Side-chain changes in a minibinder against a Clostridium DUF2922 protein

The target is a DUF2922 domain-containing protein from Clostridium: MEFTLSMTFTTSNGDKSTISIEGVKENLTQAEASTLMDTIIEKDIFLTKNGTLTGKYSAQLVQKQVTKFNVA

The starting design is an 89-residue minibinder: DANDPGNRLVLSARTMIRMVRNVIDNYDEIKAAIDAGKIDDKGLSDDEKRFQRSLYSVMRENSRARALSLLRELLSLFMKFYLGGDISQ

In silico complex, binder last:
Amino acid sequence: MEFTLSMTFTTSNGDKSTISIEGVKENLTQAEASTLMDTIIEKDIFLTKNGTLTGKYSAQLVQKQVTKFNVA
Amino acid sequence: DANDPGNRLVLSARTMIRMVRNVIDNYDEIKAAIDAGKIDDKGLSDDEKRFQRSLYSVMRENSRARALSLLRELLSLFMKFYLGGDISQ
Repeated sequence: MEFTLSMTFTTSNGDKSTISIEGVKENLTQAEASTLMDTIIEKDIFLTKNGTLTGKYSAQLVQKQVTKFNVA
Repeated sequence: DANDPGNRLVLSARTMIRMVRNVIDNYDEIKAAIDAGKIDDKGLSDDEKRFQRSLYSVMRENSRARALSLLRELLSLFMKFYLGGDISQ
């Protein structure tokens, strides 16, 4: 059972970029996600093909459930 | 559109932590390699290469002291959100 934080930012060229972090804690809050996104924007750490990350567009915590079948 | 594969970066928290820690711990060696044009990305996935490029840009665009401060802050944030919390410094 795995949770992924998927963060979508606005970029300097008017487009959007998404950064997803797999393996985050289950009880990650909206405030924690918002603070991470603010820090990412403020510190200008990530390069994207669409320029710099300039604003927050959305964030979501996604649970991935995988059922594997042994078919051999 | 945000669904363009080039507009997406997907990495595990564990991988991000490992890559940031490596740059911090080996800063002077990696900076010298960057300055010499000898960047080693062998074995990295496309998303890992993109993240590496971002970390290396921080090293090129900032003084050593500022780059390390930014990287340590980033590491602290990733560790705060990591499942389990068992890979602390």

The site has two parts. Target residues T18 to E22 form a strand that pairs with the binder's strand through backbone hydrogen bonds. Beside it, target I21, L36, I45, F46 and L47 offer a nonpolar surface to the binder's three helices. Both the structures and the outcomes here are computed rather than measured: each comparison rests on how a predicted interface is rated. Mutations are always in the binder, and each step starts from, and is compared with, the best design so far.

1. The first step combines L9K and L83N. L9 pairs with the target strand and rests against target I19 and F46, while L83, in a loop, shares a backbone hydrogen bond with target G23. Predicted binding is weaker. The backbone bonds survive, but K9 leaves target F46 and hydrogen-bonds to the backbone of target L47. Lost nonpolar packing is a plausible cause, although N83 may contribute.

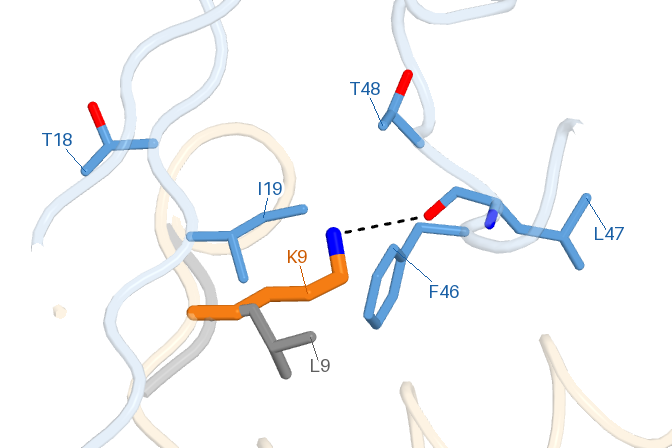
L9K near target I19, F46 and L47, with the old side chain gray, the new one orange and target residues blue. These views use one predicted model apiece and draw its polar contacts as dashes; the text follows the consensus of the predictions, so the two can differ.

2. E73T and L75M both lie in helix 3, where E73 forms a salt bridge with target K43 and L75 has no lasting target contact. The prediction is about the same, and the starting design stays. T73 only grazes target T39, and M75 remains off the interface. The salt bridge seems dispensable, perhaps because water competes for both charges.

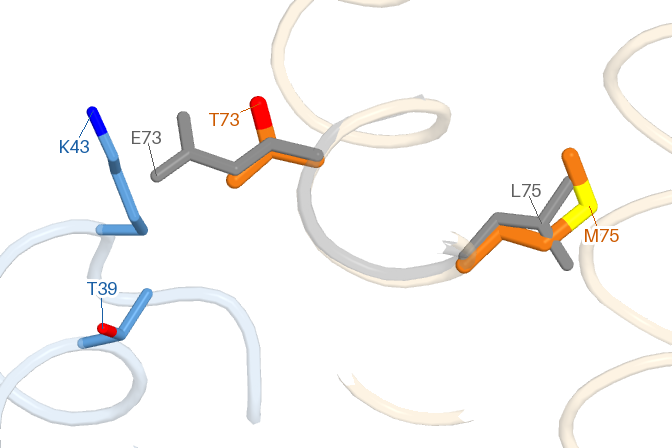
E73T and L75M, with target T39 and K43.

3. Next come L11Q and E73W. The backbone of L11 pairs with target S20 and E22, and E73 holds its salt bridge to target K43. By the model, this variant is less likely to bind. Q11 preserves the pairing and W73 lies against target T39, K43 and I45, so the contacts offer no clear explanation.

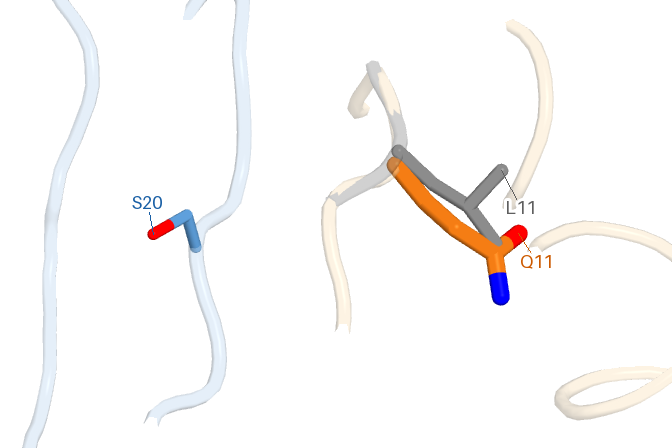
L11Q beside target S20.

4. This step pairs S54F with L83E. S54, in helix 2, touches target F46 and hydrogen-bonds to the backbone of target L47; L83 bonds to target G23. The result is weaker predicted binding. F54 trades both serine contacts for target I45, E83 adds target K25, and binder L70 and F78 lose their packing. A ring with no hydroxyl may fit poorly at 54, but the two mutations are not separated.

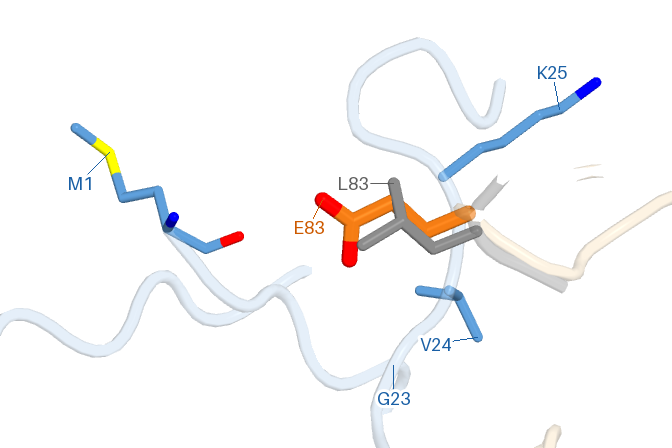
L83E with target G23, V24 and K25.

5. L9K returns, now with A13L. L9 lies against target I19 and F46, and A13, at the start of helix 1, makes a backbone bond to target E22. Modelled binding weakens. L13 reaches target I21 and V24, yet K9 again loses target F46, and binder S12 and F78 lose their packing. Both K9 variants fare worse, which suggests that a charge is ill suited to this nonpolar patch.

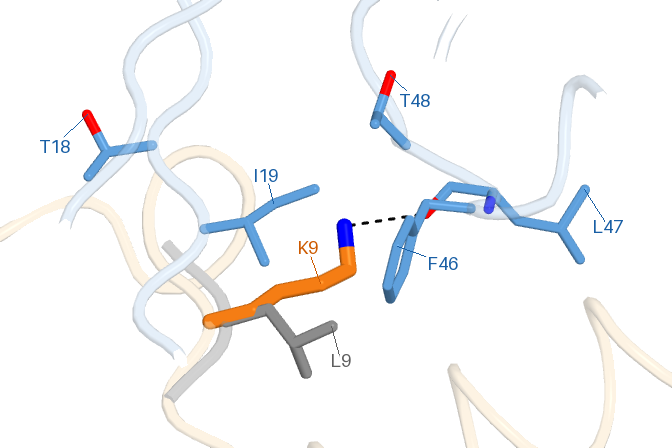
L9K among target T18, I19 and F46.

6. L11H alters a strand residue paired with target S20 and E22, and Y82Q a loop residue that only brushes target G23 and K25. The model makes binding less likely. H11 keeps its backbone bonds and Q82 stays peripheral, but packing disappears between binder L9 and target F46, and at binder S12 and F78. Together with step 3, this hints that a polar residue at 11 supports the interface less well than leucine.

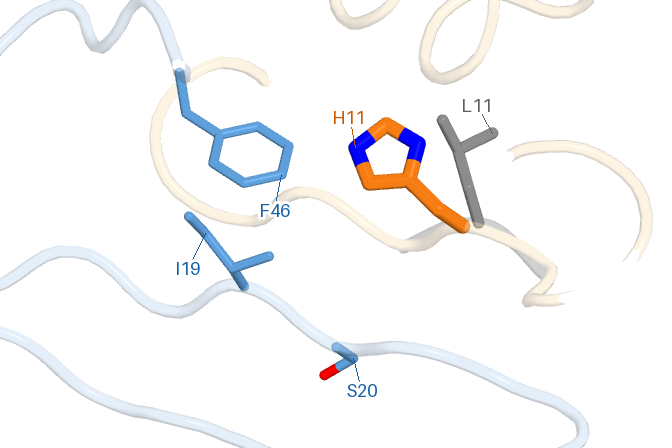
L11H with target I19, S20 and F46.

7. S12K and F81I are made together. S12 rests on target E22; F81, at the end of helix 3, contacts target L28, E32 and L36 and bonds to the backbone of target K25. Predicted binding is stronger, and both mutations are carried forward. K12 forms salt bridges with target E2 and E22. I81 keeps the backbone bond and settles against target I21, V24 and L28, while binder F78 reaches target L36 and binder K80 bonds to target K25. Charge pairing, a better seated helix end, or both could be responsible.

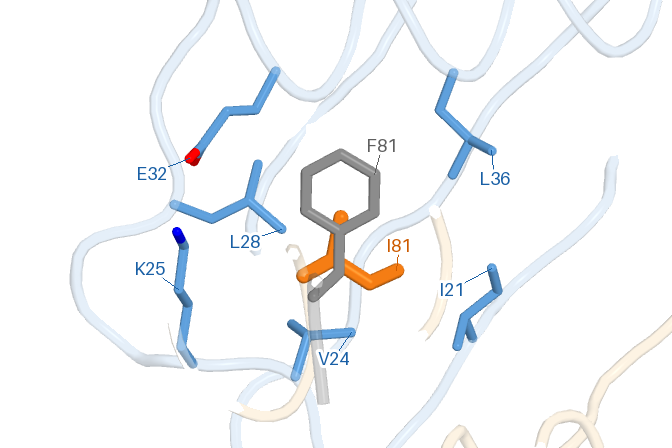
F81I amid target I21, V24, L28, E32 and L36.

8. The mutations are F78L and L83A. In the best design so far, F78 leans on target L36 from helix 3, and L83 has no persistent contact. This variant is more likely to bind, by the model, and becomes the best design so far. L78 only skims target I21, whereas A83 restores the backbone bond to target G23 and touches target V24. The smaller side chains may let the loop lie closer, though neither can be credited alone.

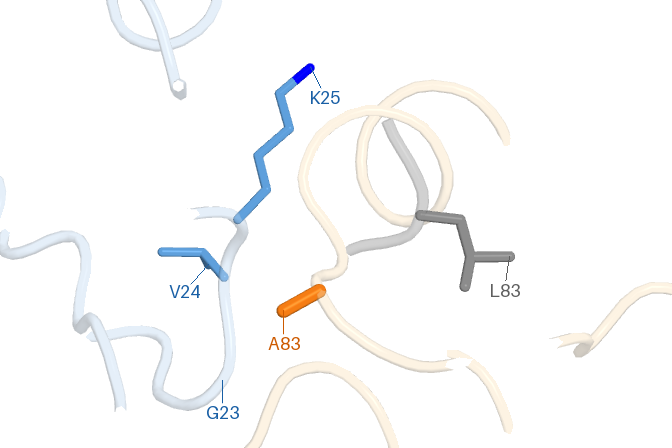
L83A near target G23, V24 and K25, with the old binder laid onto the new pose.

9. R8S replaces a strand residue in faint contact with target T18, and S57L a helix 2 residue lying against target L47. Computed binding is weaker. S8 now sits against target T18 and L57 still meets target L47, but binder S54 loses its hydrogen bond to that residue's backbone. Extra bulk one helical turn away may disturb this bond.

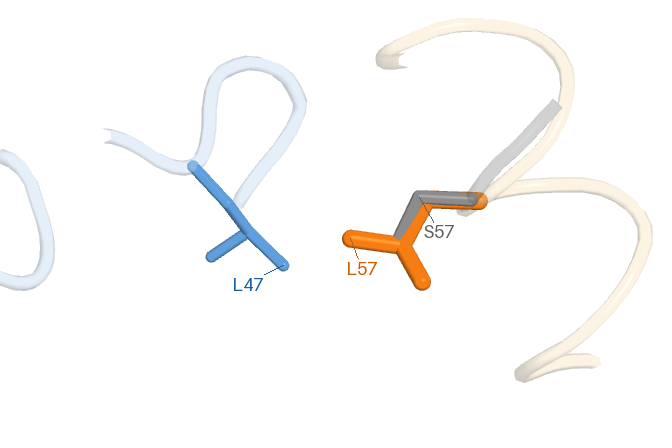
S57L beside target L47.

10. A13Q comes with I81W. A13 bonds to the backbone of target E22, and I81 nestles among target I21, V24 and L28. Predicted binding is far weaker. W81 lies on target L28, E32 and L36, Q13 takes over target I21 and V24, and binder K80 loses its bond to target K25. The large ring may unseat the helix end, leaving a polar amide on a surface better suited to isoleucine.

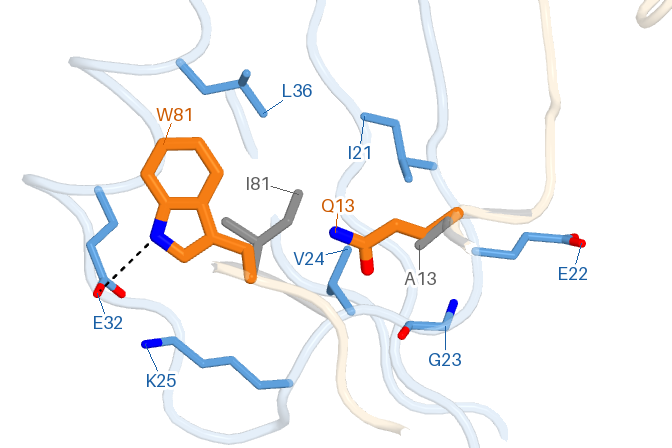
I81W and A13Q with target I21, V24, K25, E32 and L36.

11. D4M and L9M introduce methionine at a loop position that just reaches target K49 and at the strand position covering target I19 and F46. Predicted binding is essentially unchanged, and neither is kept. M4 has no stable contact. M9 gives up target I19 but retains the strand pairing and target F46, consistent with a need for a long nonpolar side chain here.

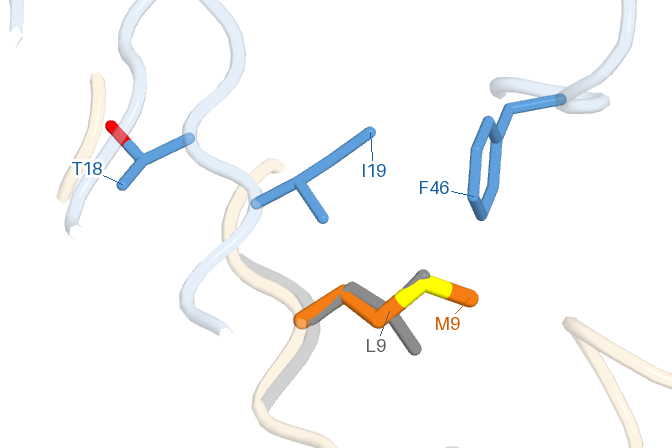
L9M with target T18, I19 and F46.

12. A13T is tried with F51L. A13 has its backbone bond to target E22, and F51, in helix 2, presses on target F46. Binding becomes less likely, by the model. L51 still meets target F46. T13 adds a hydrogen bond to target E22 and touches target I21, which binder I81 now loses. Crowding at 13 could explain the result, as could removing the aromatic ring at 51.

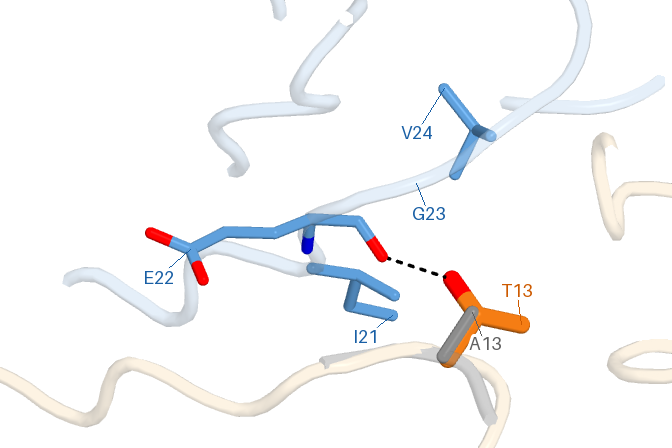
A13T near target I21, E22 and V24.

13. A83E and I87L fall in the C-terminal loop, where A83 contacts target G23 and V24 and I87 has no regular partner. The model sees little difference, so the best design so far stands. E83 maintains the alanine's contacts, and L87 stays clear of the target. Position 83 appears to work largely through its backbone.

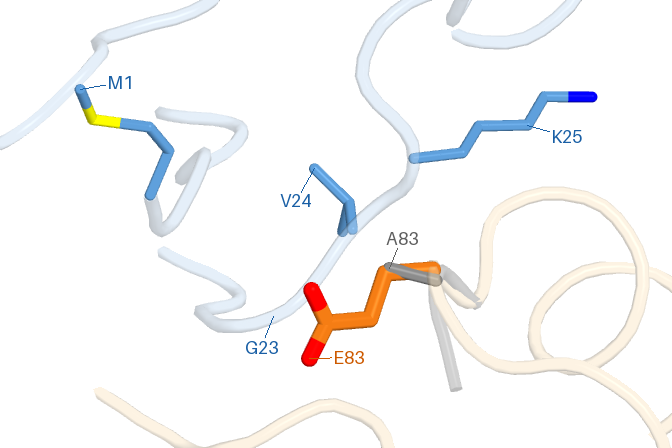
A83E with target G23, V24 and K25.

14. L9T and A13W change the leucine that covers target I19 and F46 and the alanine bonded to target E22. A large drop in predicted binding follows. T9 keeps only its backbone bonds. W13 lands on target I21, while binder K12 loses its salt bridge to target E22 and binder A83 its bond to target G23. Threonine is probably too short for its patch, and tryptophan may push its neighbours away.

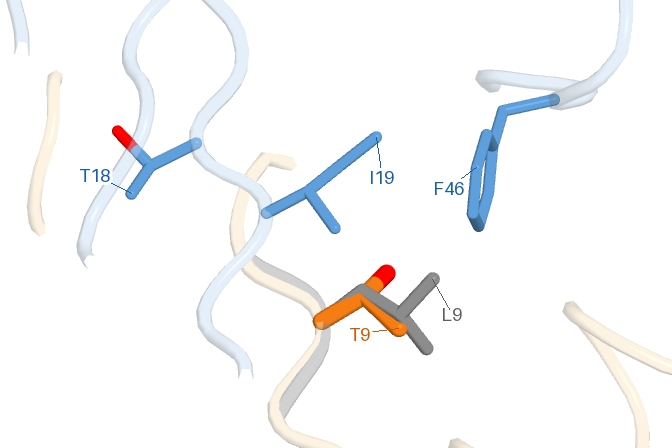
L9T beside target T18, I19 and F46.

15. L70I and L74F sit a turn apart on helix 3, where L70 touches target K43 and L74 touches target I45. Modelled binding strengthens, and both are carried forward. I70 adds target I45, F74 spans target L36, I40, I45 and F46, and binder L77 gains target T35. The ring plausibly fills a nonpolar hollow that leucine leaves partly empty, though I70 may share the credit.

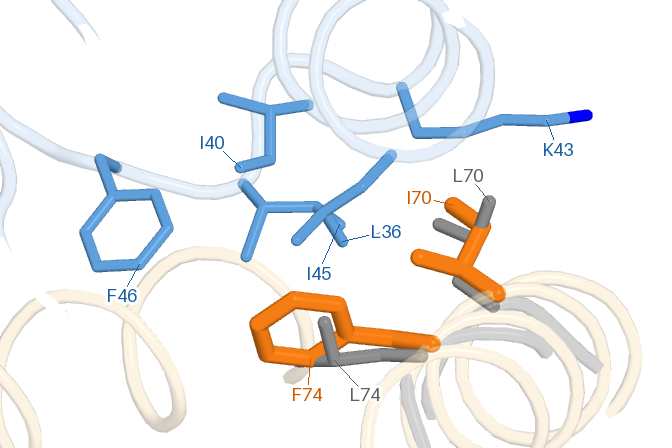
L74F and L70I with target L36, I40, K43, I45 and F46.

16. S54W is combined with A83D. S54 touches target F46 and bonds to the backbone of target L47; A83 meets target G23 and V24. By the model, the variant is much less likely to bind. D83 retains its loop contacts, but W54 touches only target I45, and binder S57, V58 and I70 all lose packing. As in step 4, a large ring at 54 seems to disrupt the fit of the helices.

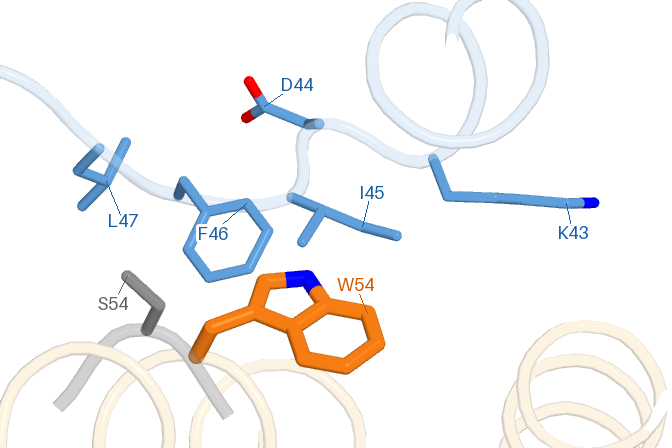
S54W near target I45, F46 and L47.

17. E73T is revisited, this time with L75R. E73 lies on target T39 and pairs with target K43, while L75 is outside the interface. Predicted binding holds level, and the pair is not adopted. T73 makes only glancing contact with target T39, and R75 finds no partner. Once more, the salt bridge appears to add little.

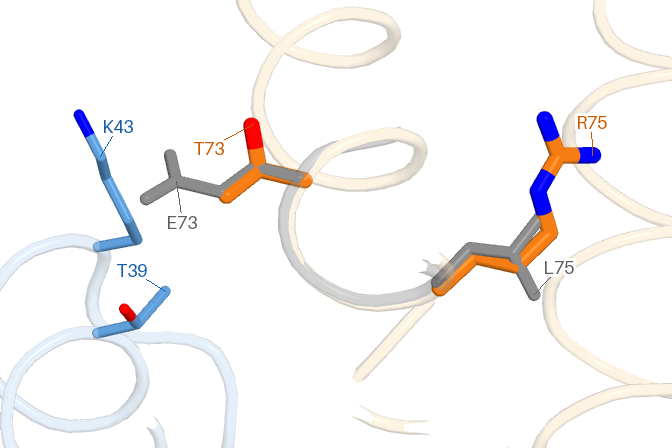
E73T and L75R, with target T39 and K43.

18. K12S and K80L replace two lysines: K12 has a salt bridge to target E22, and K80 bonds through its backbone to target K25. There is no clear change in predicted binding, so the lysines stay. S12 rests on target E22, L80 keeps the bond and adds target E32, and binder M16 reaches target F46. Either the charge at 12 matters little, which would point to F81I in step 7, or the new packing offsets its loss.

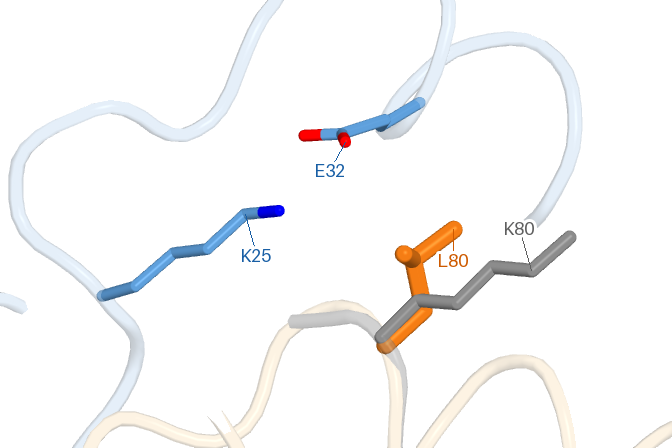
K80L with target K25 and E32.

19. N7Y and Y82S are loop mutations. N7 hydrogen-bonds to target N50 and the backbone of target T18, and Y82 lightly brushes target G23 to K25. The variant is about as likely to bind, by the model, and is not kept. Y7 preserves the backbone bond and exchanges target N50 for packing on target S17 and T48, while S82 stays marginal. Both positions seem tolerant.

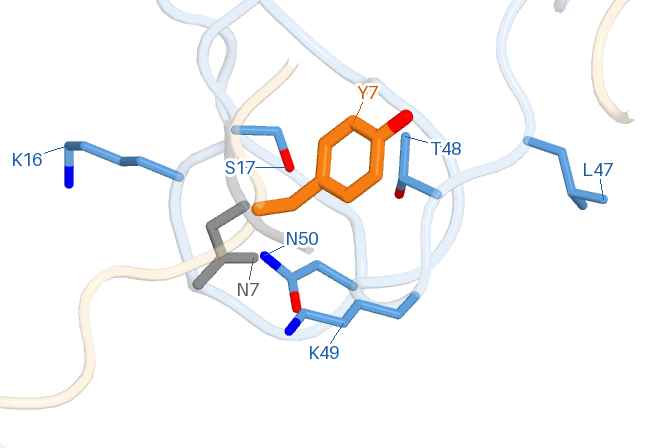
N7Y near target S17, T48 and N50.

The best design overall comes from step 15 and carries S12K, L70I, L74F, F78L, F81I and L83A. Its predicted binding is far stronger than that of the start, and its interface is modelled with confidence.

Its sequence is: DANDPGNRLVLKARTMIRMVRNVIDNYDEIKAAIDAGKIDDKGLSDDEKRFQRSLYSVMRENSRARALSILREFLSLLMKIYAGGDISQ

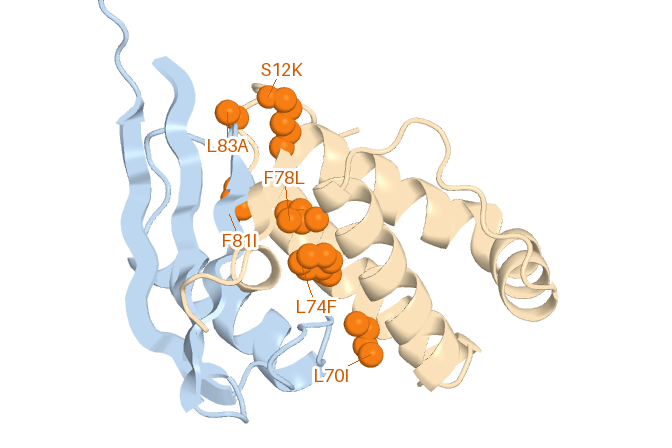
The final complex, with the target pale blue, the binder pale orange and side chains that differ from the start as orange spheres.

For this target, the predictions favor a binder that pairs its backbone with target T18 to E22, bonds to target G23 and K25, and covers the adjoining nonpolar surface. On the binder, they favor leucine or methionine at 9 against target F46, leucine at 11, and isoleucine at 70 together with phenylalanine at 74 around target I45. Isoleucine at 81 suits target I21, V24 and L28, alongside leucine at 78 and alanine at 83. Small residues matter too: alanine at 13, and serine at 54 with its bond to target L47. Because the mutations come in pairs, these individual preferences are inferences.

The salt bridges from binder positions 12 and 73 appear less important than this fit, and positions 4, 7, 75 and 87 accept the changes tried. The predictions argue against lysine or threonine at 9, polar residues at 11, larger residues at 13, and aromatic rings at 54 or 81. A bulkier side chain looks useful where it fills space without costing its neighbours their contacts.